The target is a bacterial HEAT repeat domain-containing protein.

Target sequence: MGIREKRRIGKLLESSDIESVIKELYHLPPSRVINPLIGALCSNDEIVRWHAVTALGQIVASLADRDMEGARVVMRRFMWSLNDESGGIGWGAPESMGEIMACHSGLAQEYGHILVAFMREEGFFLELELLQRGLMWGLGRLAQVRPSLLKEKNAVTYLLPYLASSDGGVRGLAAWALGLLHAQEAIPALEQLLSDPGQVRHYLNRTIVDETVGSLAEKALANIKKHHSIKGHD

Starting binder, a 77-residue minibinder: MKKSYISAERRFRFIMALLEDLEDAAKRGEVRKVRNEIDEIRRKYLSDDTDVGLSPEDKDKVKEKIARIEAIIERFE

Folding the sequences together gives this model.
């Protein structure tokens, strides 16, 4: 991979117009693009990290359509990065896996259980709160697109304890994900979070939004109540 | 200072999950990719130079799984 391409991709990720960036990245071979994108997950610039997540989702999904095994290699690279205790501790890996699976149903079917296993003590529990924050985001992103997949894997049960995390980002993003899954089980805990002032930086629609845990809990409760009012006929 | 946050049990489960995925790749005939990733597992977790906390029993189970996968890819060679 050339130094010029690595620098070019890194600079492009700074853009406020990520859609144009992704359009340009499609003109490059995925083999030249994926490594710099994974490298950008460690950037000190928060929007660069999130733009890399968005781009990875679309680029790897496109790769999967023509070379599914190549996309599987990328998924295994993320799995590897979360098992490495050296300097590269898998930052951005749960977010990227979630985004890729949101963008590609075949990969979601094959790897959805891995993402869920990162929540579980009996699976591959992620001890670091920064990784847990990314995991909550990845699960929420996947829930936006494929909520039935996550429900089939009992994701609601495994998400509930994260509402009690000491980390505001984890609590707030877990609330967001549980709302998208329409989890009635979460209602009592979400109600307790309504006054929680914990600050959450939430990547939505290609931008970072400042929220509180309380505001995310309120939105989650609204989602749950709206869903069950329509479905259940009370 | 760096602190280990991966238990030996989690590490074993993770390696076995990777090997399950590699076995499926082997059945699809992905010889080079499978061999490359198996070599990395050997270097990181099975080499005499590593002290990763895997029990001798768990190392044996990993080696047995690898042998089964290698037998599969040999049929494509």

Every structure and outcome here is a computed prediction, not a measurement.

Q: Could you tell me whether E40A, in the binder's second helix, is likely to hurt the interaction with the target?

A: No, the predicted interaction stays about the same. E40 rests against target W80, while alanine only grazes that ring, so the contact seems dispensable. The starting design remains the template, the best design so far on which each round builds.

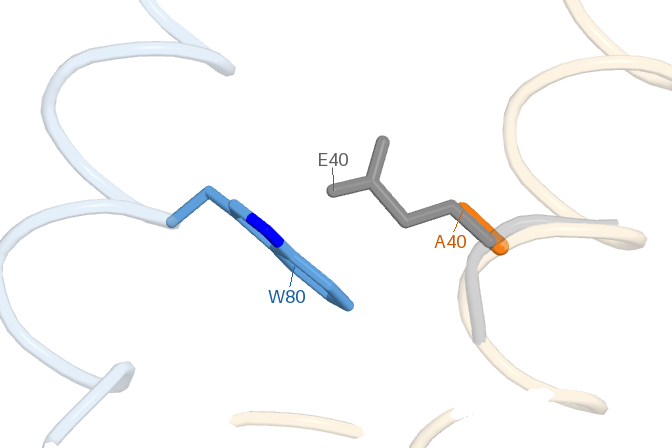
E40A beside target W80, with the old side chain gray, the new one orange and target residues blue. Dashes in these pictures mark polar contacts in a single prediction; the text follows the consensus of the predictions, so the two can differ.

Q: Is R28M, in the binder's first helix, worth synthesizing if my goal is tighter binding?

A: No, it is predicted to bind far worse. R28 forms a salt bridge with target E69 and lies against target R72, despite the positive charges of R72 and nearby R76. Methionine loses the bridge and only brushes R72. The ion pair appears to outweigh the repulsion, and the template keeps R28.

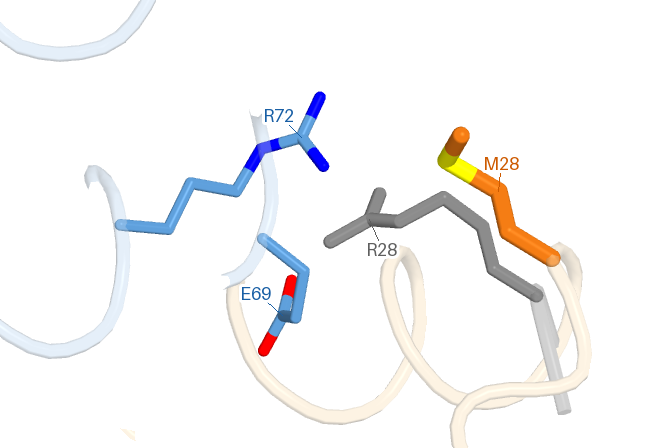
R28M with target E69 and R72.

Q: How does K2S, near the binder's N-terminus, change affinity for the target?

A: It probably leaves predicted affinity unchanged. Neither lysine nor serine makes a lasting target contact from this loop, so there is little to gain or lose. The template is unchanged.

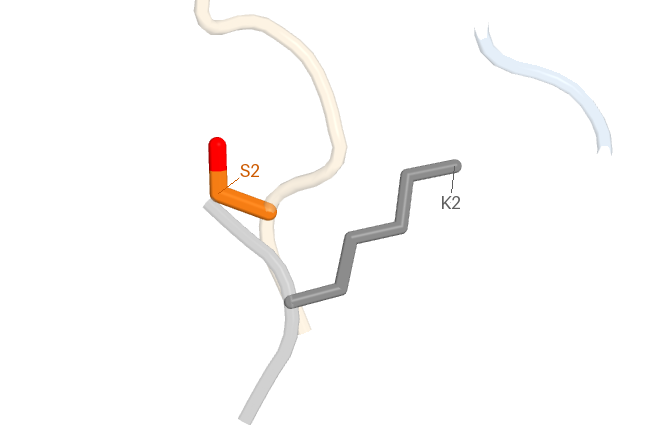
K2S, with the old binder laid onto the new pose and no target residue close enough to draw.

Q: What does Y5V, in the binder's N-terminal loop, do to affinity?

A: Nothing meaningful; predicted affinity holds steady. Y5 makes a backbone hydrogen bond to target E85 and leans on E85 and L128. Valine gives these up and just skims target E127, which suggests that they contribute little. Y5 stays in the template.

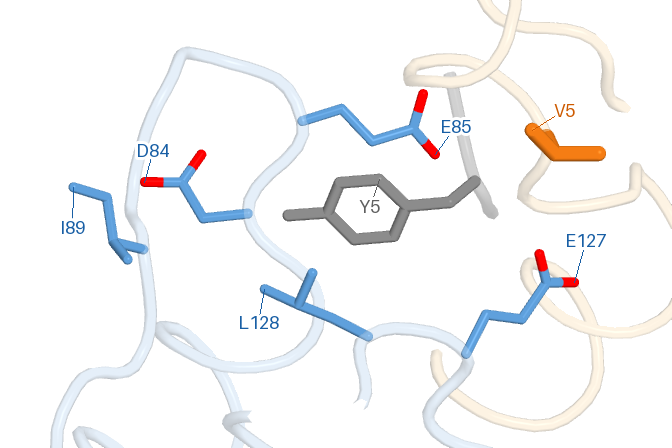
Y5V with target D84, E85, I89, E127 and L128.

Q: What would you expect R28V, in the binder's first helix, to do to binding strength, if anything?

A: I would expect it to weaken binding greatly. Short, uncharged valine replaces neither the salt bridge to target E69 nor the packing against R72, and has no stable target contact. As with methionine, losing the charge is a likely cause. The mutation is dropped.

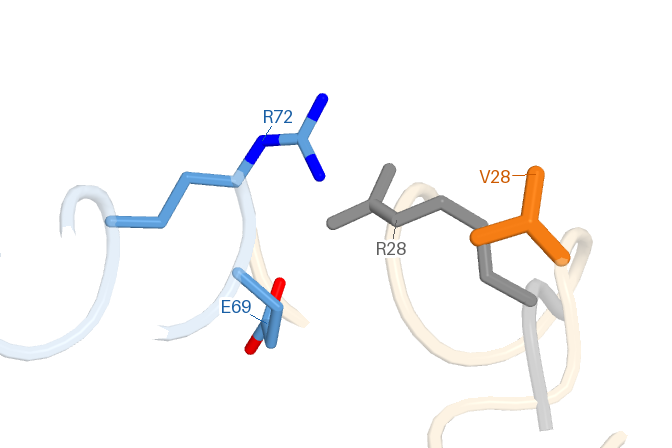
R28V with target E69 and R72.

Q: Could you tell me whether K44F, in the binder's second helix, is likely to hurt the interaction?

A: Yes, the prediction is that it hurts badly. K44 lies against target W80 and pairs its charged tip with target D84. Phenylalanine cannot form that pair, a plausible reason for the loss, but the variant's placement on the target is too uncertain to read contacts from. The template retains K44.

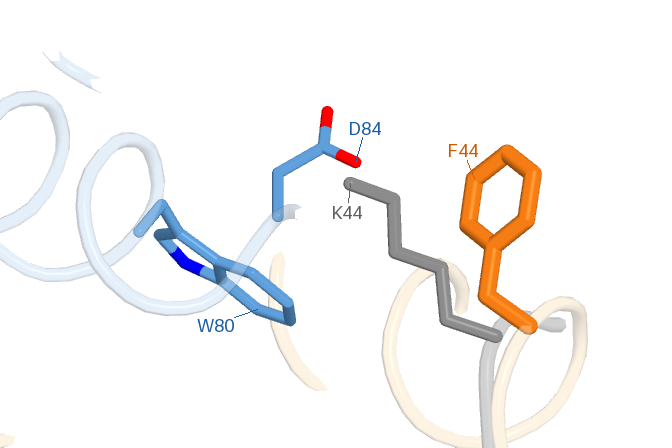
K44F laid onto the earlier design's pose, with target W80 and D84.

Q: Is R28Y, in the binder's first helix, worth making for tighter binding?

A: No, predicted binding is much weaker. Tyrosine loses arginine's contacts with target E69 and R72 and finds no lasting replacement, while binder K44 comes away from target W80. Flexible, small and aromatic substitutes all fare poorly, suggesting a need for arginine's combination of reach and positive charge. R28 stays.

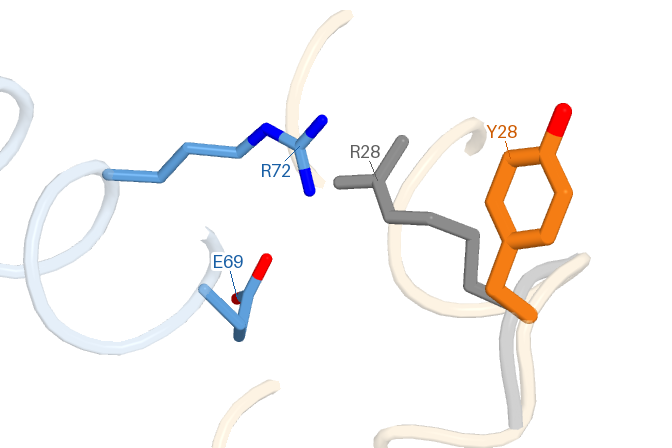
R28Y with target E69 and R72.

Q: How does L22F, in the binder's first helix, change affinity?

A: It lowers predicted affinity. Both leucine and phenylalanine sit against target R76, but the variant loses the hydrogen bond from binder R10 to the backbone of target L82. The bulkier ring may shift how the helix lies. The template keeps L22.

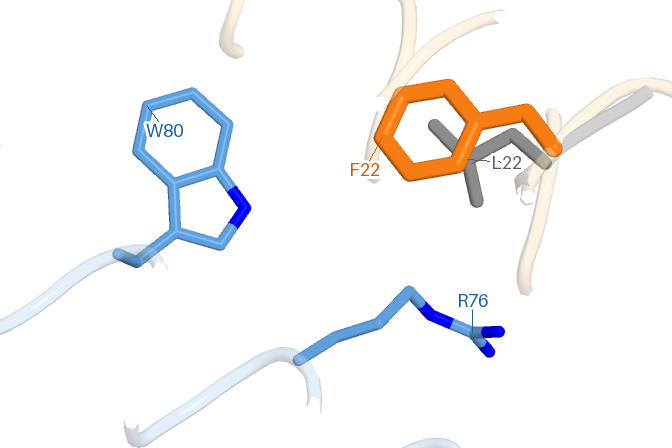
L22F with target R76 and W80.

Q: What does E40V, in the binder's second helix, do to affinity?

A: It lowers predicted affinity sharply. Valine touches target W80 as glutamate does, and binder R10 even gains a contact with target F125, so the contacts do not explain the drop. Since alanine is tolerated, lost charge is an unlikely cause; valine's branching close to the backbone may suit this part of the helix poorly. E40 is retained.

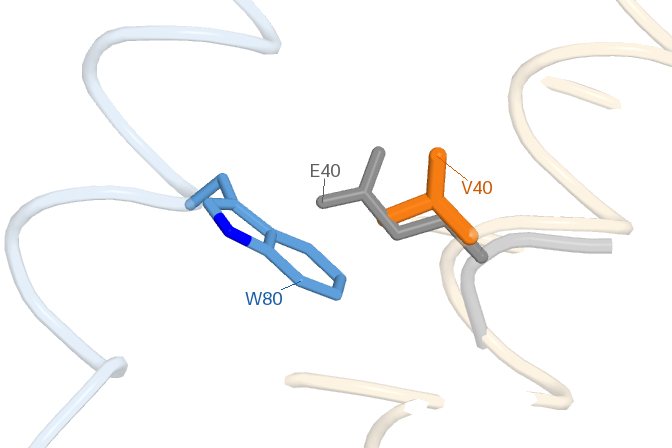
E40V with target W80.

Q: What would you expect I6D, in the binder's N-terminal loop, to do to binding strength?

A: Probably nothing, going by the prediction. I6 nestles against target N83 and E85 and makes a backbone hydrogen bond to E85, whereas aspartate holds no contact. Binder R28 is also no longer near the like charge of target R76. As with Y5V, this loop's contacts look expendable. The template is unchanged.

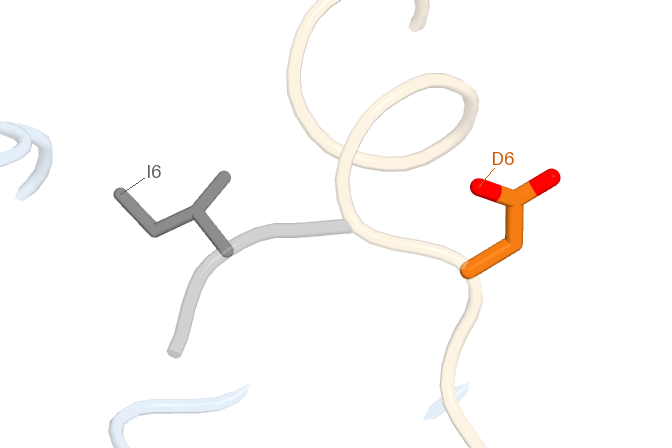
I6D, with the old binder laid onto the new pose and no target residue close enough to draw.

Q: Could you tell me whether A17M, in the binder's first helix, is likely to hurt the interaction?

A: Yes, it is predicted to hurt. A17 sits against target F124, and methionine extends the contact to target M79 and I114. Extra hydrophobic contact would normally be welcome, so perhaps the longer side chain crowds a spot that alanine already fits. The template keeps A17.

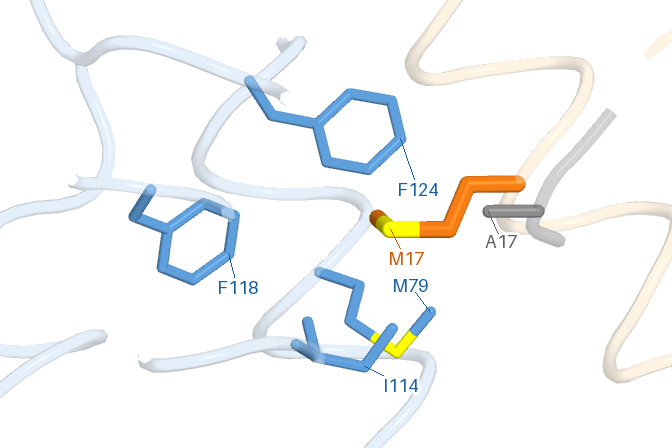
A17M with target M79, I114, F118 and F124.

Q: Is E37M, in the binder's second helix, worth synthesizing for tighter binding?

A: No, it is expected to bind far worse. E37 lies against target R76 and forms a salt bridge with it. Methionine touches target W80 instead, and this nonpolar contact apparently cannot make up for the lost ion pair. The mutation is dropped.

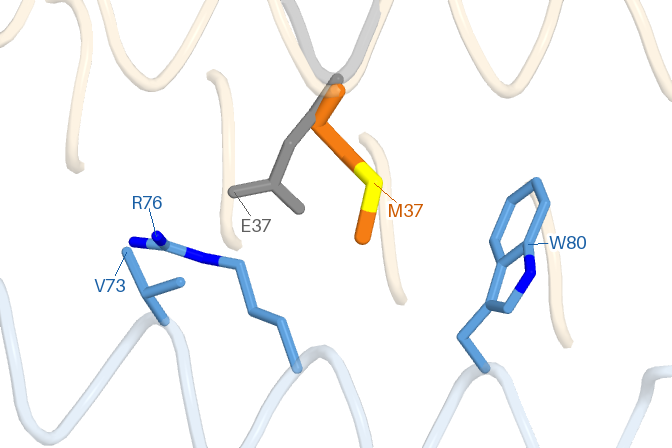
E37M with target V73, R76 and W80.

Q: How does K33E, in the binder's second helix, change affinity?

A: It raises predicted affinity. K33 touches target E69 and V73, while glutamate touches only V73. Binder R10 also loses its hydrogen bond to the backbone of target F124, and binder K44 its packing on target W80. These losses do not explain a gain. A negative charge may be more comfortable near target R76, though no new salt bridge appears. K33E is carried forward in the new template.

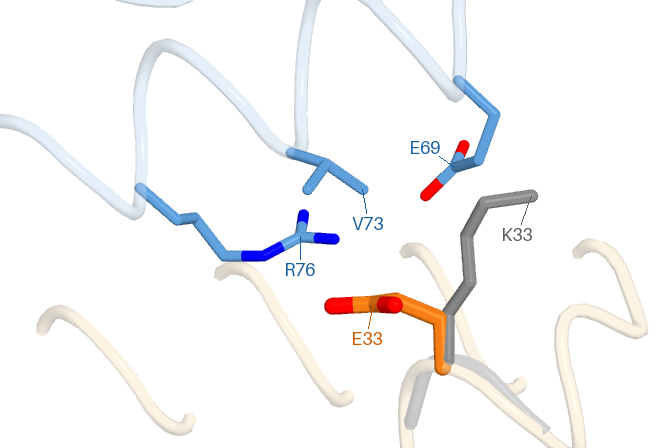
K33E with target E69, V73 and R76.

Q: What does E30H, in the loop after the binder's first helix, do to affinity?

A: Nothing meaningful in the prediction. Histidine keeps the contact with target E69 and removes the repulsion between two glutamates. Binder R10 gains hydrogen bonds to target N83 and the F124 backbone, and binder R28 is no longer close to target R76. These changes look favorable but bring no clear benefit, so the K33E template stands.

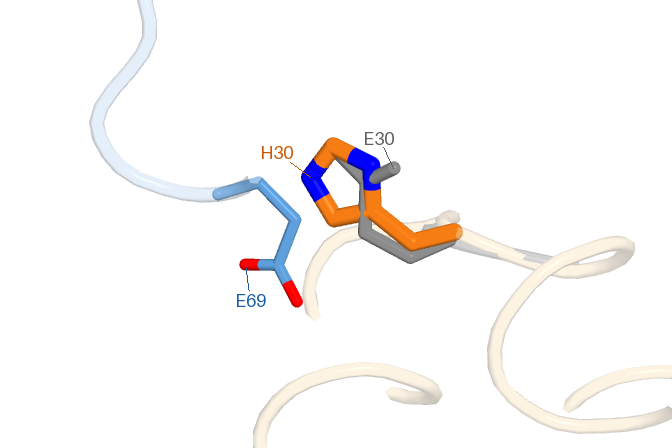
E30H with target E69.

Q: What would you expect L18V, in the binder's first helix, to do to binding strength?

A: I would expect little change. In this template L18 touches target R76 and W80, and valine reaches only W80. Binder I6 also loses its packing on target E85, E37 a hydrogen bond to target W80, and E40 its contact with that ring. A smaller hydrophobic residue seems sufficient here, but the template keeps L18.

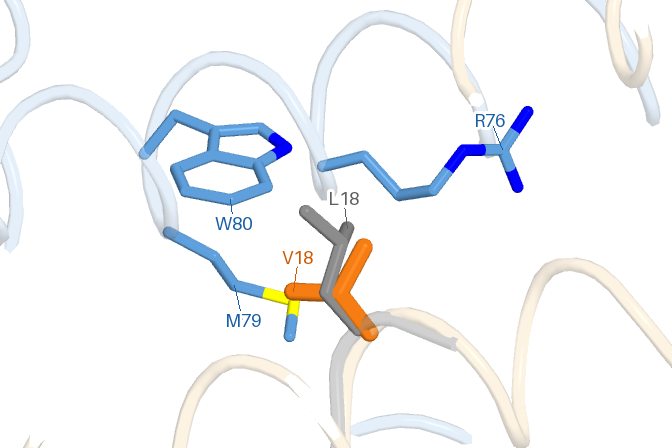
L18V with target R76, M79 and W80.

Q: Could you tell me whether F14V, in the binder's first helix, is likely to hurt the interaction?

A: No, it is actually predicted to help. F14 contacts target M79, W80, N83 and F124, and valine keeps all but W80. Binder R10 now touches target L126, and binder R11 gains packing and a backbone hydrogen bond with target N83, although binder E37 loses its hydrogen bond to W80. The smaller side chain may let this end of the helix settle closer. F14V joins K33E in the template.

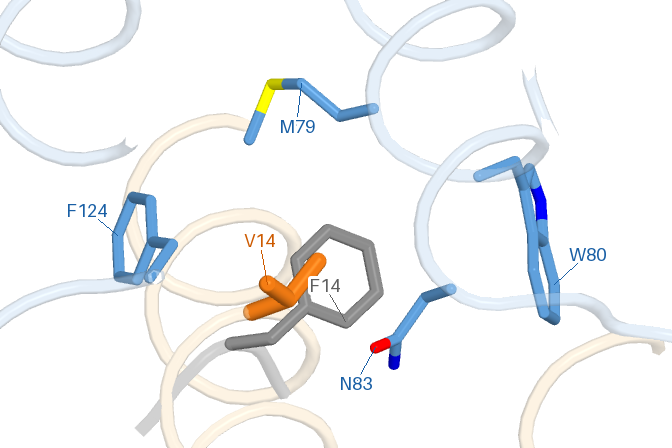
F14V with target M79, W80, N83 and F124.

Q: Is E37G, in the binder's second helix, worth making for tighter binding?

A: No, it is predicted to bind worse. Glycine gives up the packing and salt bridge with target R76 and makes no lasting contact; it may also loosen the helix. Methionine fares poorly here too, which points to the lost negative charge as a shared cause. E37 stays.

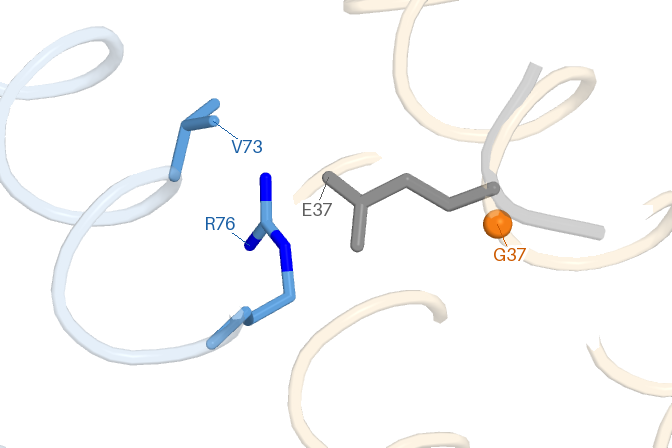
E37G with target V73 and R76.

The best design overall carries K33E and F14V. It is predicted to bind far better than the starting design, and its interface is modelled with confidence.

Final sequence: MKKSYISAERRFRVIMALLEDLEDAAKRGEVREVRNEIDEIRRKYLSDDTDVGLSPEDKDKVKEKIARIEAIIERFE

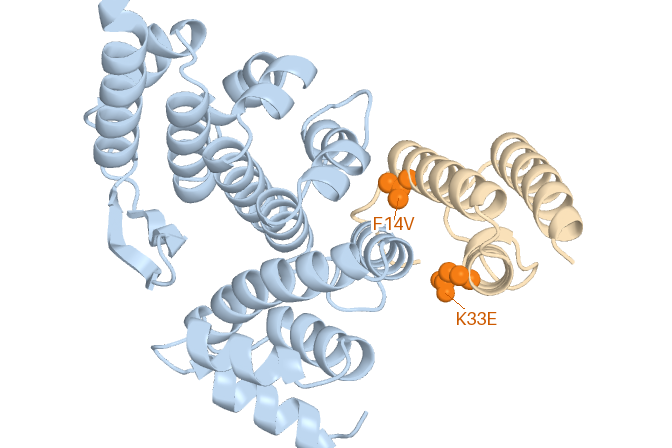
The whole final complex, with the target pale blue, the binder pale orange and the side chains that differ from the start as orange spheres.

The predictions favor a binder that keeps its charge pairs with this target: arginine at binder position 28 for target E69, glutamate at 37 for target R76, and lysine at 44 for target D84 and the neighboring W80. Every uncharged replacement tried at these positions weakens predicted binding. At binder position 33, beside target V73, glutamate is preferred to lysine.

Along the first helix, the predictions favor modest nonpolar side chains: valine at 14 against target M79, N83 and F124, alanine at 17 against F124, leucine or valine at 18, and leucine at 22 against R76. They argue against the extra bulk of methionine at 17 or phenylalanine at 22, and against valine at 40 in the second helix, where glutamate or alanine serves.

The modelled interface also draws on binder R10 and R13, which hydrogen-bond to the target's backbone in and around its F124 loop, R11 with target E85, D21 with target R76 and Y111, and I41 and Y45 on target W80. None of these is mutated, so their importance is untested. Binder loop positions 2, 5, 6 and 30 accept the mutations tried with little predicted effect. Overall, the predictions favor matched charges and a comfortable fit over simply adding contacts.